The target is the phosphatase NudJ from Neiella.

Target sequence: MTERYRPNTTVAWVIESPEGFLFVEENIHGNMQFNQPAGHIEAGETLIEAAKRELHEETSLQLEPEGLVGIYQFPNQSGKVVYLRFCFYAKLAESPALLPIDPAIHACHWLSRDDIAKRSLRSQFVLTCTDDYIAGKRFSLDLLHCQLH

Starting minibinder sequence: GRREFEALAAEAKAELAARRADPGARRKTVRLIALLIEVVEEQIRKGNLKPRVVDHLQKVGRKLFAQ

The structures and effects described here are computed predictions, plausible but not verified by any measurement.

With L36F and R52I applied to the binder, binding to the target is predicted to fall sharply. In the starting design, L36 on helix 2 rests against the target's L99, while R52 on helix 3 only grazes the target's P103. The mutant cannot be placed reliably on the target. Phenylalanine may be too bulky beside L99, but the two substitutions cannot be judged separately. The starting design remains the parent, the best design so far on which each new mutant is built.

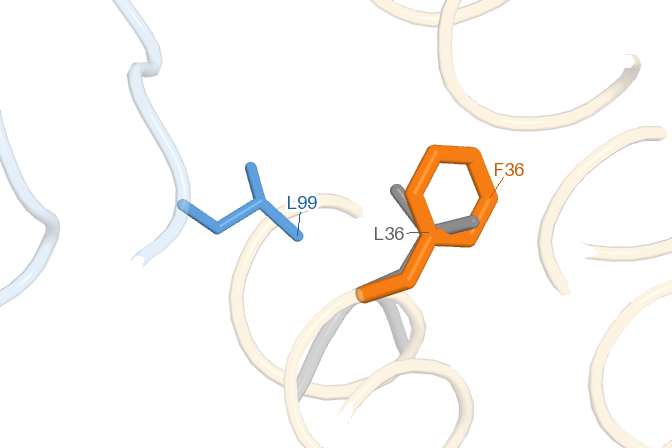
L36F laid onto the earlier design's pose, with the old side chain in gray, the new one in orange and the target's L99 in blue. Throughout, dashed lines are the polar contacts of just the one model drawn; the description keeps to bonds found in a majority of the models.

If L35I were made, binding would probably be badly compromised. The binder's L35, on helix 2, nestles among the target's S60, A97, L98 and L99, and with isoleucine there no dependable binding mode emerges. Isoleucine has leucine's size and greasiness but branches closer to the backbone, which suggests that this site is sensitive to shape. Leucine stays.

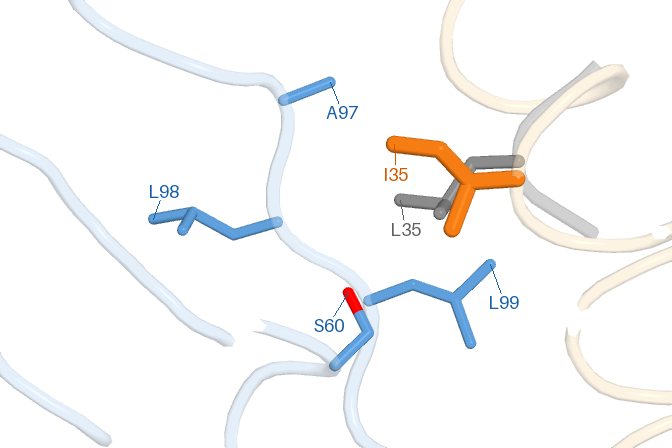
L35I beside the target's S60, A97, L98 and L99.

The mutant carrying R31I and V39Y is predicted to bind far less tightly than the parent. The binder's R31 only skims target residues S95 to A97, whereas V39 sits against the target's I101. The mutant's position on the target is uncertain, and both substitutions are dropped. Crowding by the large tyrosine is a plausible cause, though R31I may contribute.

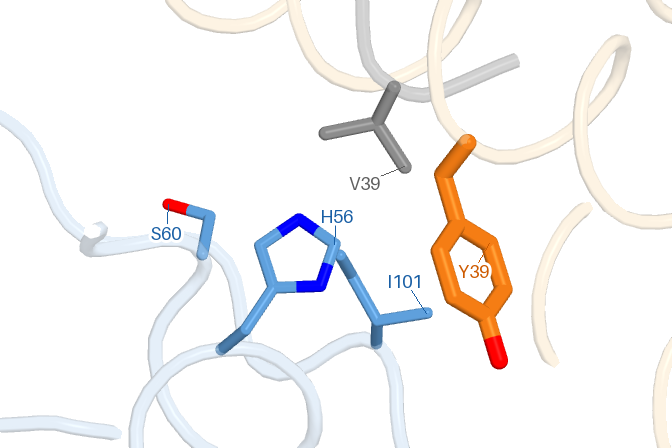
V39Y with the target's H56, S60 and I101.

Following V60Q, predicted binding is enhanced. On helix 3, the old valine and the new glutamine both lie against the target's L99. Glutamine keeps that contact while adding a longer reach and an amide that can hydrogen-bond, which may suit the exposed backbone of a target loop. This mutant becomes the parent.

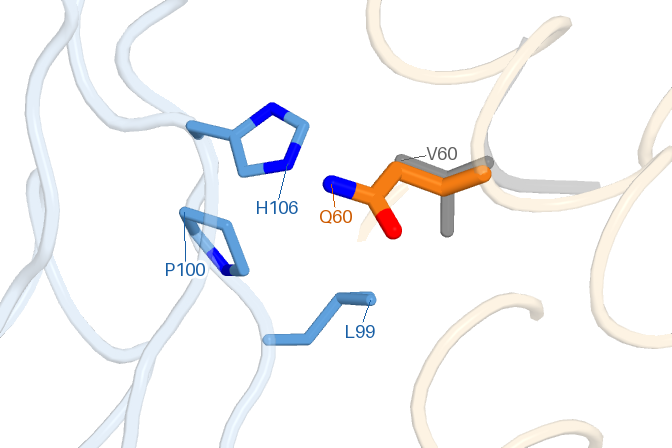
V60Q with the target's L99, P100 and H106.

With I37V and Q58R applied, binding is expected to improve. Neither position makes steady contact with the target before or after, although the binder's H56 gains a hydrogen bond to the backbone of the target's I105. The benefit may be indirect, perhaps through how the helices settle together, and cannot be assigned to either substitution. Both are carried forward.

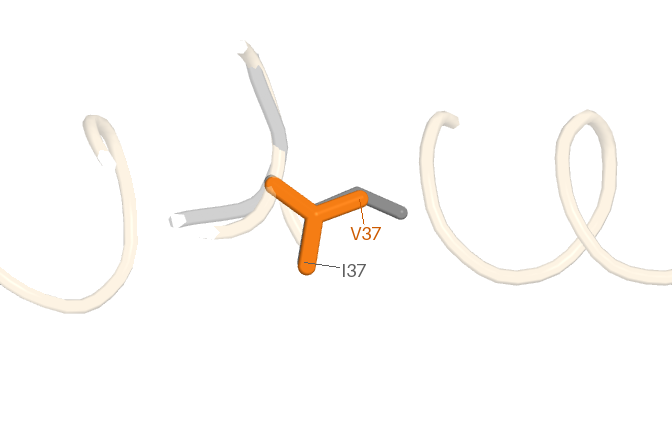
I37V, with no target residue close enough to be drawn.

If L35M and V53A were made, predicted binding would be severely weakened. In the parent, L35 fills its site by the target's S60 and A97 to L99, and V53 leans on the target's P103. The mutant finds no convincing fit and is set aside. A more flexible side chain at one contact and a smaller one at the other could each loosen the packing.

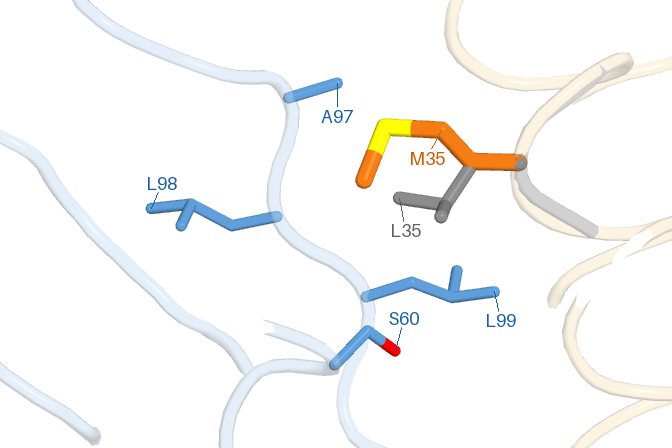
L35M laid onto the earlier design's pose, with the target's S60, A97, L98 and L99.

The V53I mutant is predicted to bind much less tightly than the parent. Just one carbon is added to the valine that meets the target's P103, yet the complex can no longer be modelled with confidence. There may be little spare room against the rigid proline ring. Valine is retained.

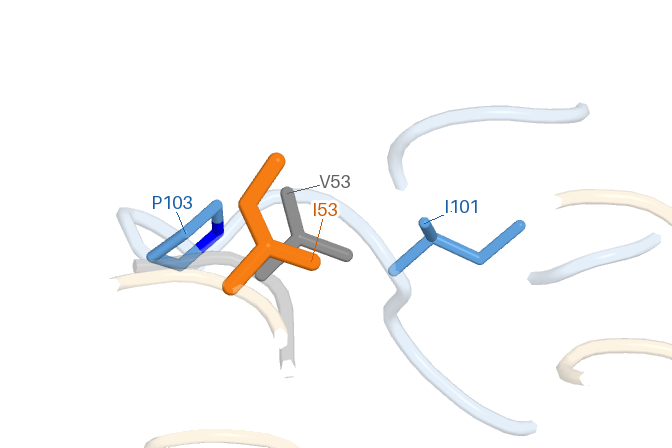
V53I laid onto the earlier design's pose, with the target's I101 and P103.

Following V53K and L57V, modelled binding is greatly reduced. The new lysine leaves the target's P103 for I101, and binder position 57, previously at the margin, also settles against I101. The binder's Q60 loses a hydrogen bond that it makes in the parent to the backbone of the target's P100. The new packing apparently cannot replace what is lost, and neither substitution is kept.

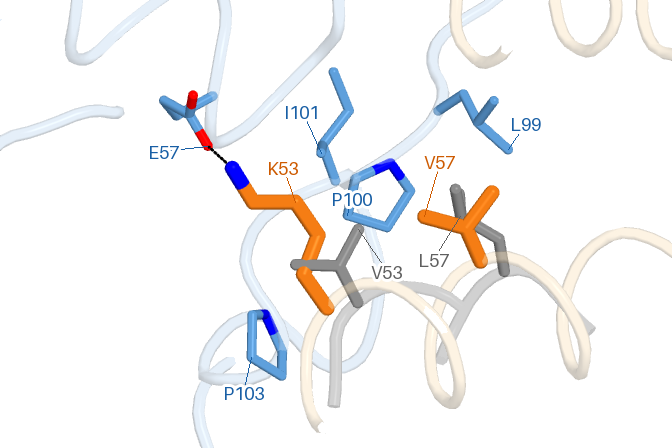
V53K and L57V with the target's E57, L99, P100, I101 and P103.

With L35K and Q43R applied, binding is expected to drop steeply. Lysine still reaches the target's S60 and L99 but gives up A97 and L98, and the bond from the binder's Q60 to the target's P100 disappears. Binder position 43 only brushes the target's I101 either way. A charge in leucine's largely nonpolar site is the likelier problem, though it is not tested alone. The parent stands.

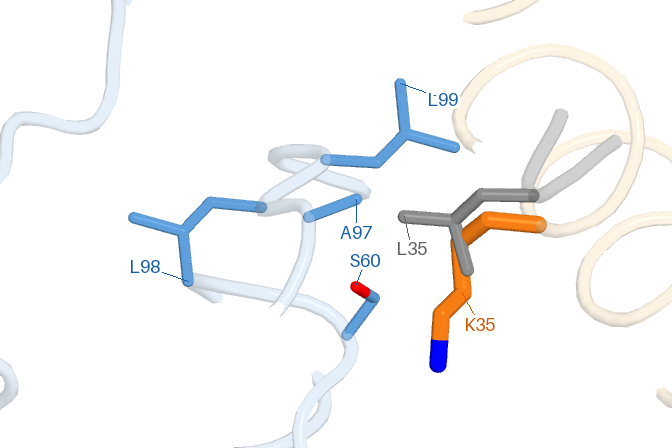
L35K with the target's S60, A97, L98 and L99.

If L35N were made, computed binding would suffer heavily. Asparagine hydrogen-bonds to the target's S60 and still meets A97, but lets go of L98 and L99. The binder's L57 picks up contact with the target's L99, while its Q60 loses the bond to the target's P100. A short polar side chain seems a poor exchange for leucine's broad packing, so it is dropped.

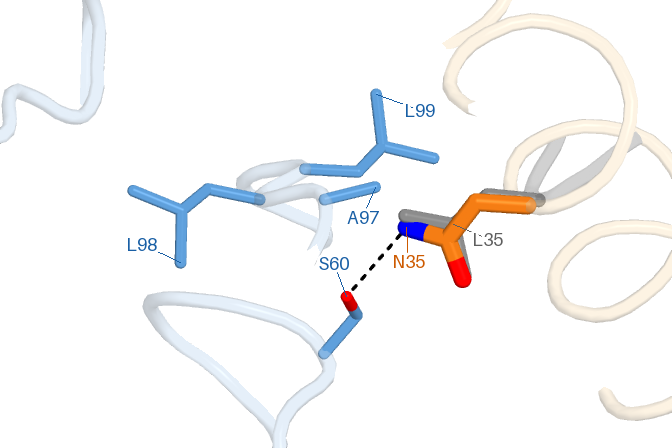
L35N with the target's S60, A97, L98 and L99.

The E42R mutant is predicted to bind far more weakly than the parent. The binder's E42 hydrogen-bonds to the target's H56, and arginine also bonds to that histidine while lying against it, so the contacts do not explain the loss. Reversing the charge or adding length may be unfavorable here. Glutamate stays.

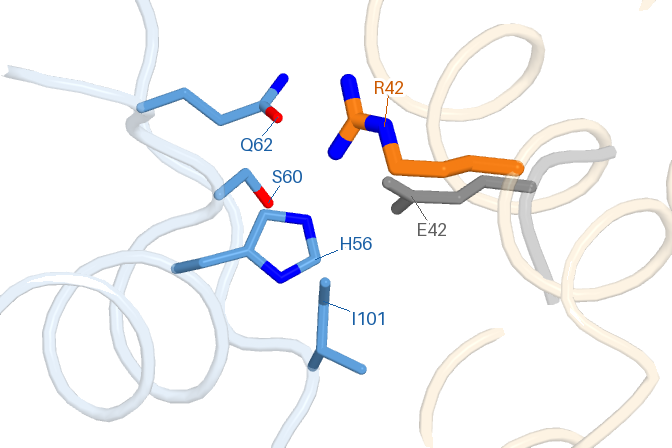
E42R with the target's H56, S60, Q62 and I101.

Following L32A, predicted binding is strengthened. Leucine presses on the target's A97, which alanine hardly reaches. Elsewhere, the binder's K28 gains a salt bridge with the target's E19, and the binder's H56 gains packing on the target's P100 and D102. The hydrogen bonds from binder H56 to target I105 and from binder Q60 to target P100 are lost, so neither looks essential. Trimming the side chain may let the binder seat itself better, and this mutant becomes the parent.

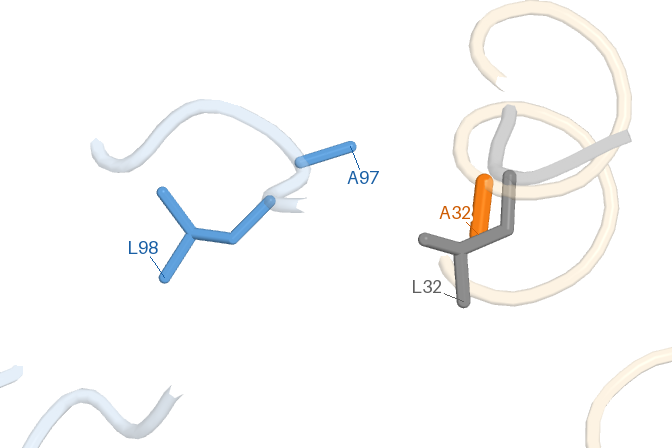
L32A with the target's A97 and L98.

With L35M applied alone, binding is predicted to be much reduced. Methionine touches the same target residues as leucine, and the binder's H56 even regains its bond to the target's I105, so the contacts offer no explanation. The flexible, unbranched chain may fill the site less snugly or cost more to hold still. The parent keeps its leucine.

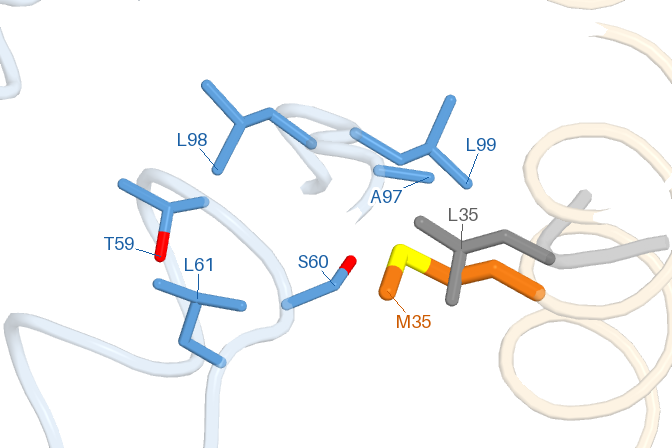
L35M with the target's T59, S60, L61, A97, L98 and L99.

If R31S were made, predicted binding would be essentially untouched. Both the long, charged arginine and the small serine make only glancing contact with the target's A97, suggesting that this position contributes little at the rim of the interface. With no clear gain, the substitution is not adopted.

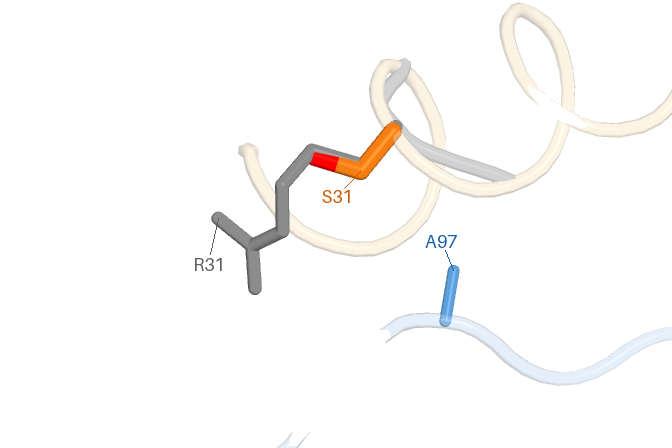
R31S beside the target's A97.

The mutant combining Q43V and K63N is expected to bind less tightly than the parent. Binder position 43 stays at the fringe of the target's I101. The binder's K63, however, hydrogen-bonds to the backbone of the target's H106, while the shorter asparagine makes no lasting contact. That lost reach is the most visible explanation, though Q43V may share the blame. Both are discarded.

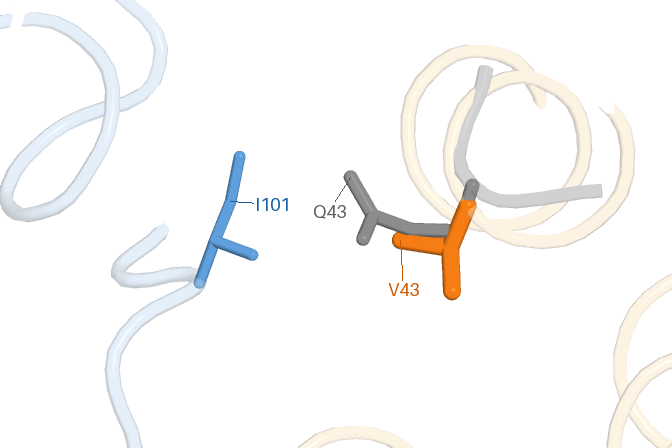
Q43V beside the target's I101.

Following L35Y and K63V, computed binding falls a long way, and the mutant has no trustworthy placement on the target. Tyrosine brings a large ring and a hydroxyl to leucine's site by the target's S60 and A97 to L99. Valine's side chain cannot make lysine's hydrogen bond to the target's H106. Either could do damage, and the parent is unchanged.

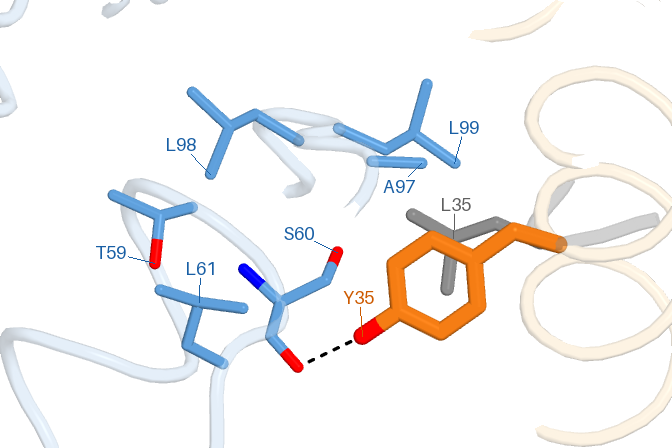
L35Y with the target's T59, S60, L61, A97, L98 and L99.

With K46T applied, binding is predicted to be maintained. Lysine just reaches the target's H56, and threonine has no steady partner on the target. The binder's own H56 recovers its bond to the backbone of the target's I105, without evident benefit. K46 appears dispensable, but the parent stays as it is.

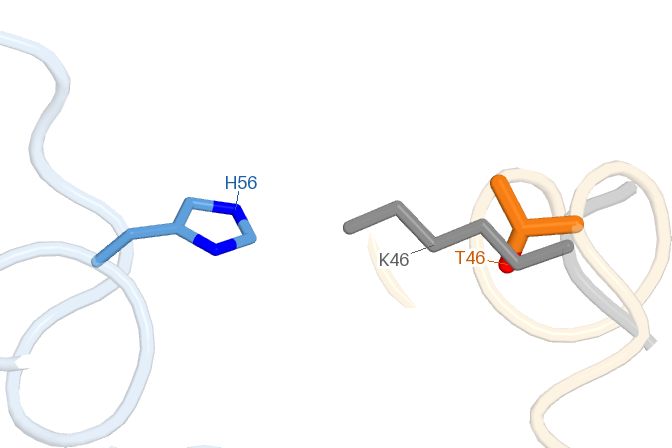
K46T near the target's H56.

If R31K were made, modelled binding would stay about the same. Lysine preserves both the positive charge and the faint contact with the target's A97. Together with R31S, this suggests that arginine does no specific job at this position. The substitution is not carried forward.

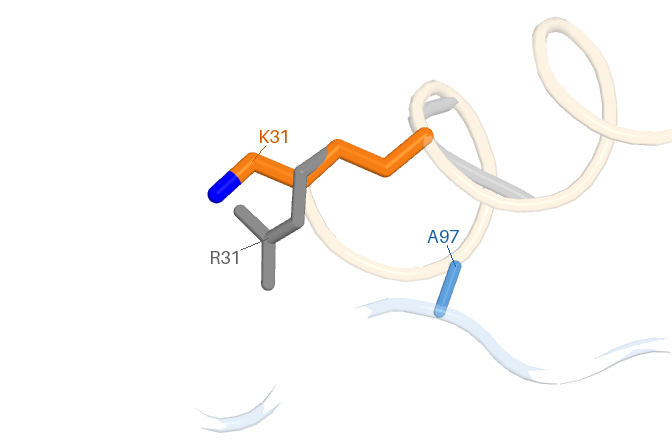
R31K beside the target's A97.

The L35F mutant is predicted to bind less tightly than the parent, though the loss is milder than for the other mutants at this position. Phenylalanine keeps leucine's contacts with the target's S60 and A97 to L99. The binder also gains hydrogen bonds from E42 to target Q62 and from H56 to target I105, plus packing of Q43 on target I101. These additions do not account for a decline; perhaps the ring supplies suitable nonpolar surface in a less suitable shape. Leucine is kept.

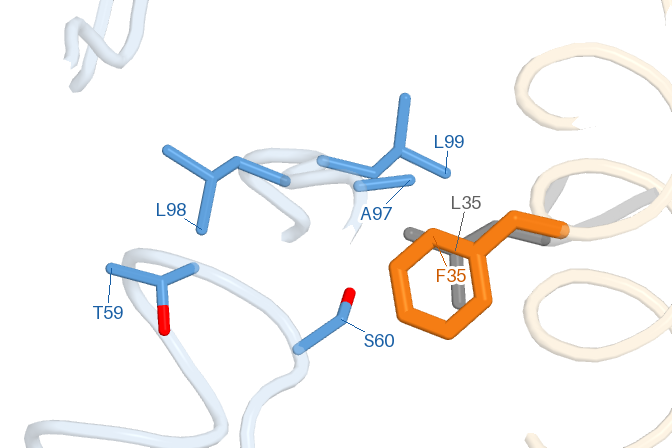
L35F with the target's T59, S60, A97, L98 and L99.

The best design overall carries L32A, I37V, Q58R and V60Q. It is predicted to bind far better than the starting design, and its interface is modelled with confidence.

Final minibinder sequence: GRREFEALAAEAKAELAARRADPGARRKTVRAIALLVEVVEEQIRKGNLKPRVVDHLRKQGRKLFAQ

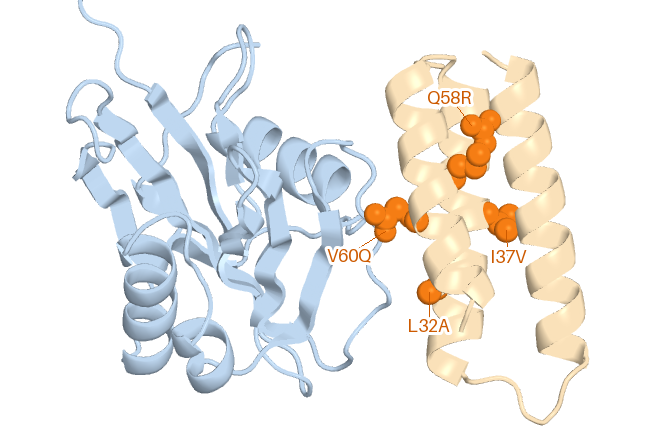
The whole final complex, with the target in pale blue, the binder in pale orange and the side chains that differ from the start as orange spheres.

The predictions favor a binder that lays closely fitted nonpolar side chains along the target's loop from A97 to P103. On helix 2, binder position 35 wants leucine against the target's S60, A97, L98 and L99: isoleucine, methionine, asparagine and phenylalanine each do worse alone, as do pairs containing lysine or tyrosine. The binder's L36 and V39 cover the target's L99 and I101, and aromatic replacements there fare poorly, though they are seen only in pairs. On helix 3, R52 and V53 meet the target's P103, with compact valine preferred at 53.

Polar side chains complete the predicted interface. The binder's H56 lies along target residues P100 to P103 and hydrogen-bonds to the backbone of P100 and D102. The binder's Q60 rests on the target's L99 and P100 and, like K63, bonds to the backbone of the target's H106, so long hydrogen-bond donors appear to suit both positions. The binder's K28 pairs with the target's E19, and its E42 with the target's H56.

The predictions also favor small alanine over leucine at binder position 32, and V37 with R58 as a pair, while positions 31 and 46 tolerate the polar replacements tried. They argue against reshaping the side chains at 35 and 53, putting arginine at 42, or assuming that an added contact means a better fit.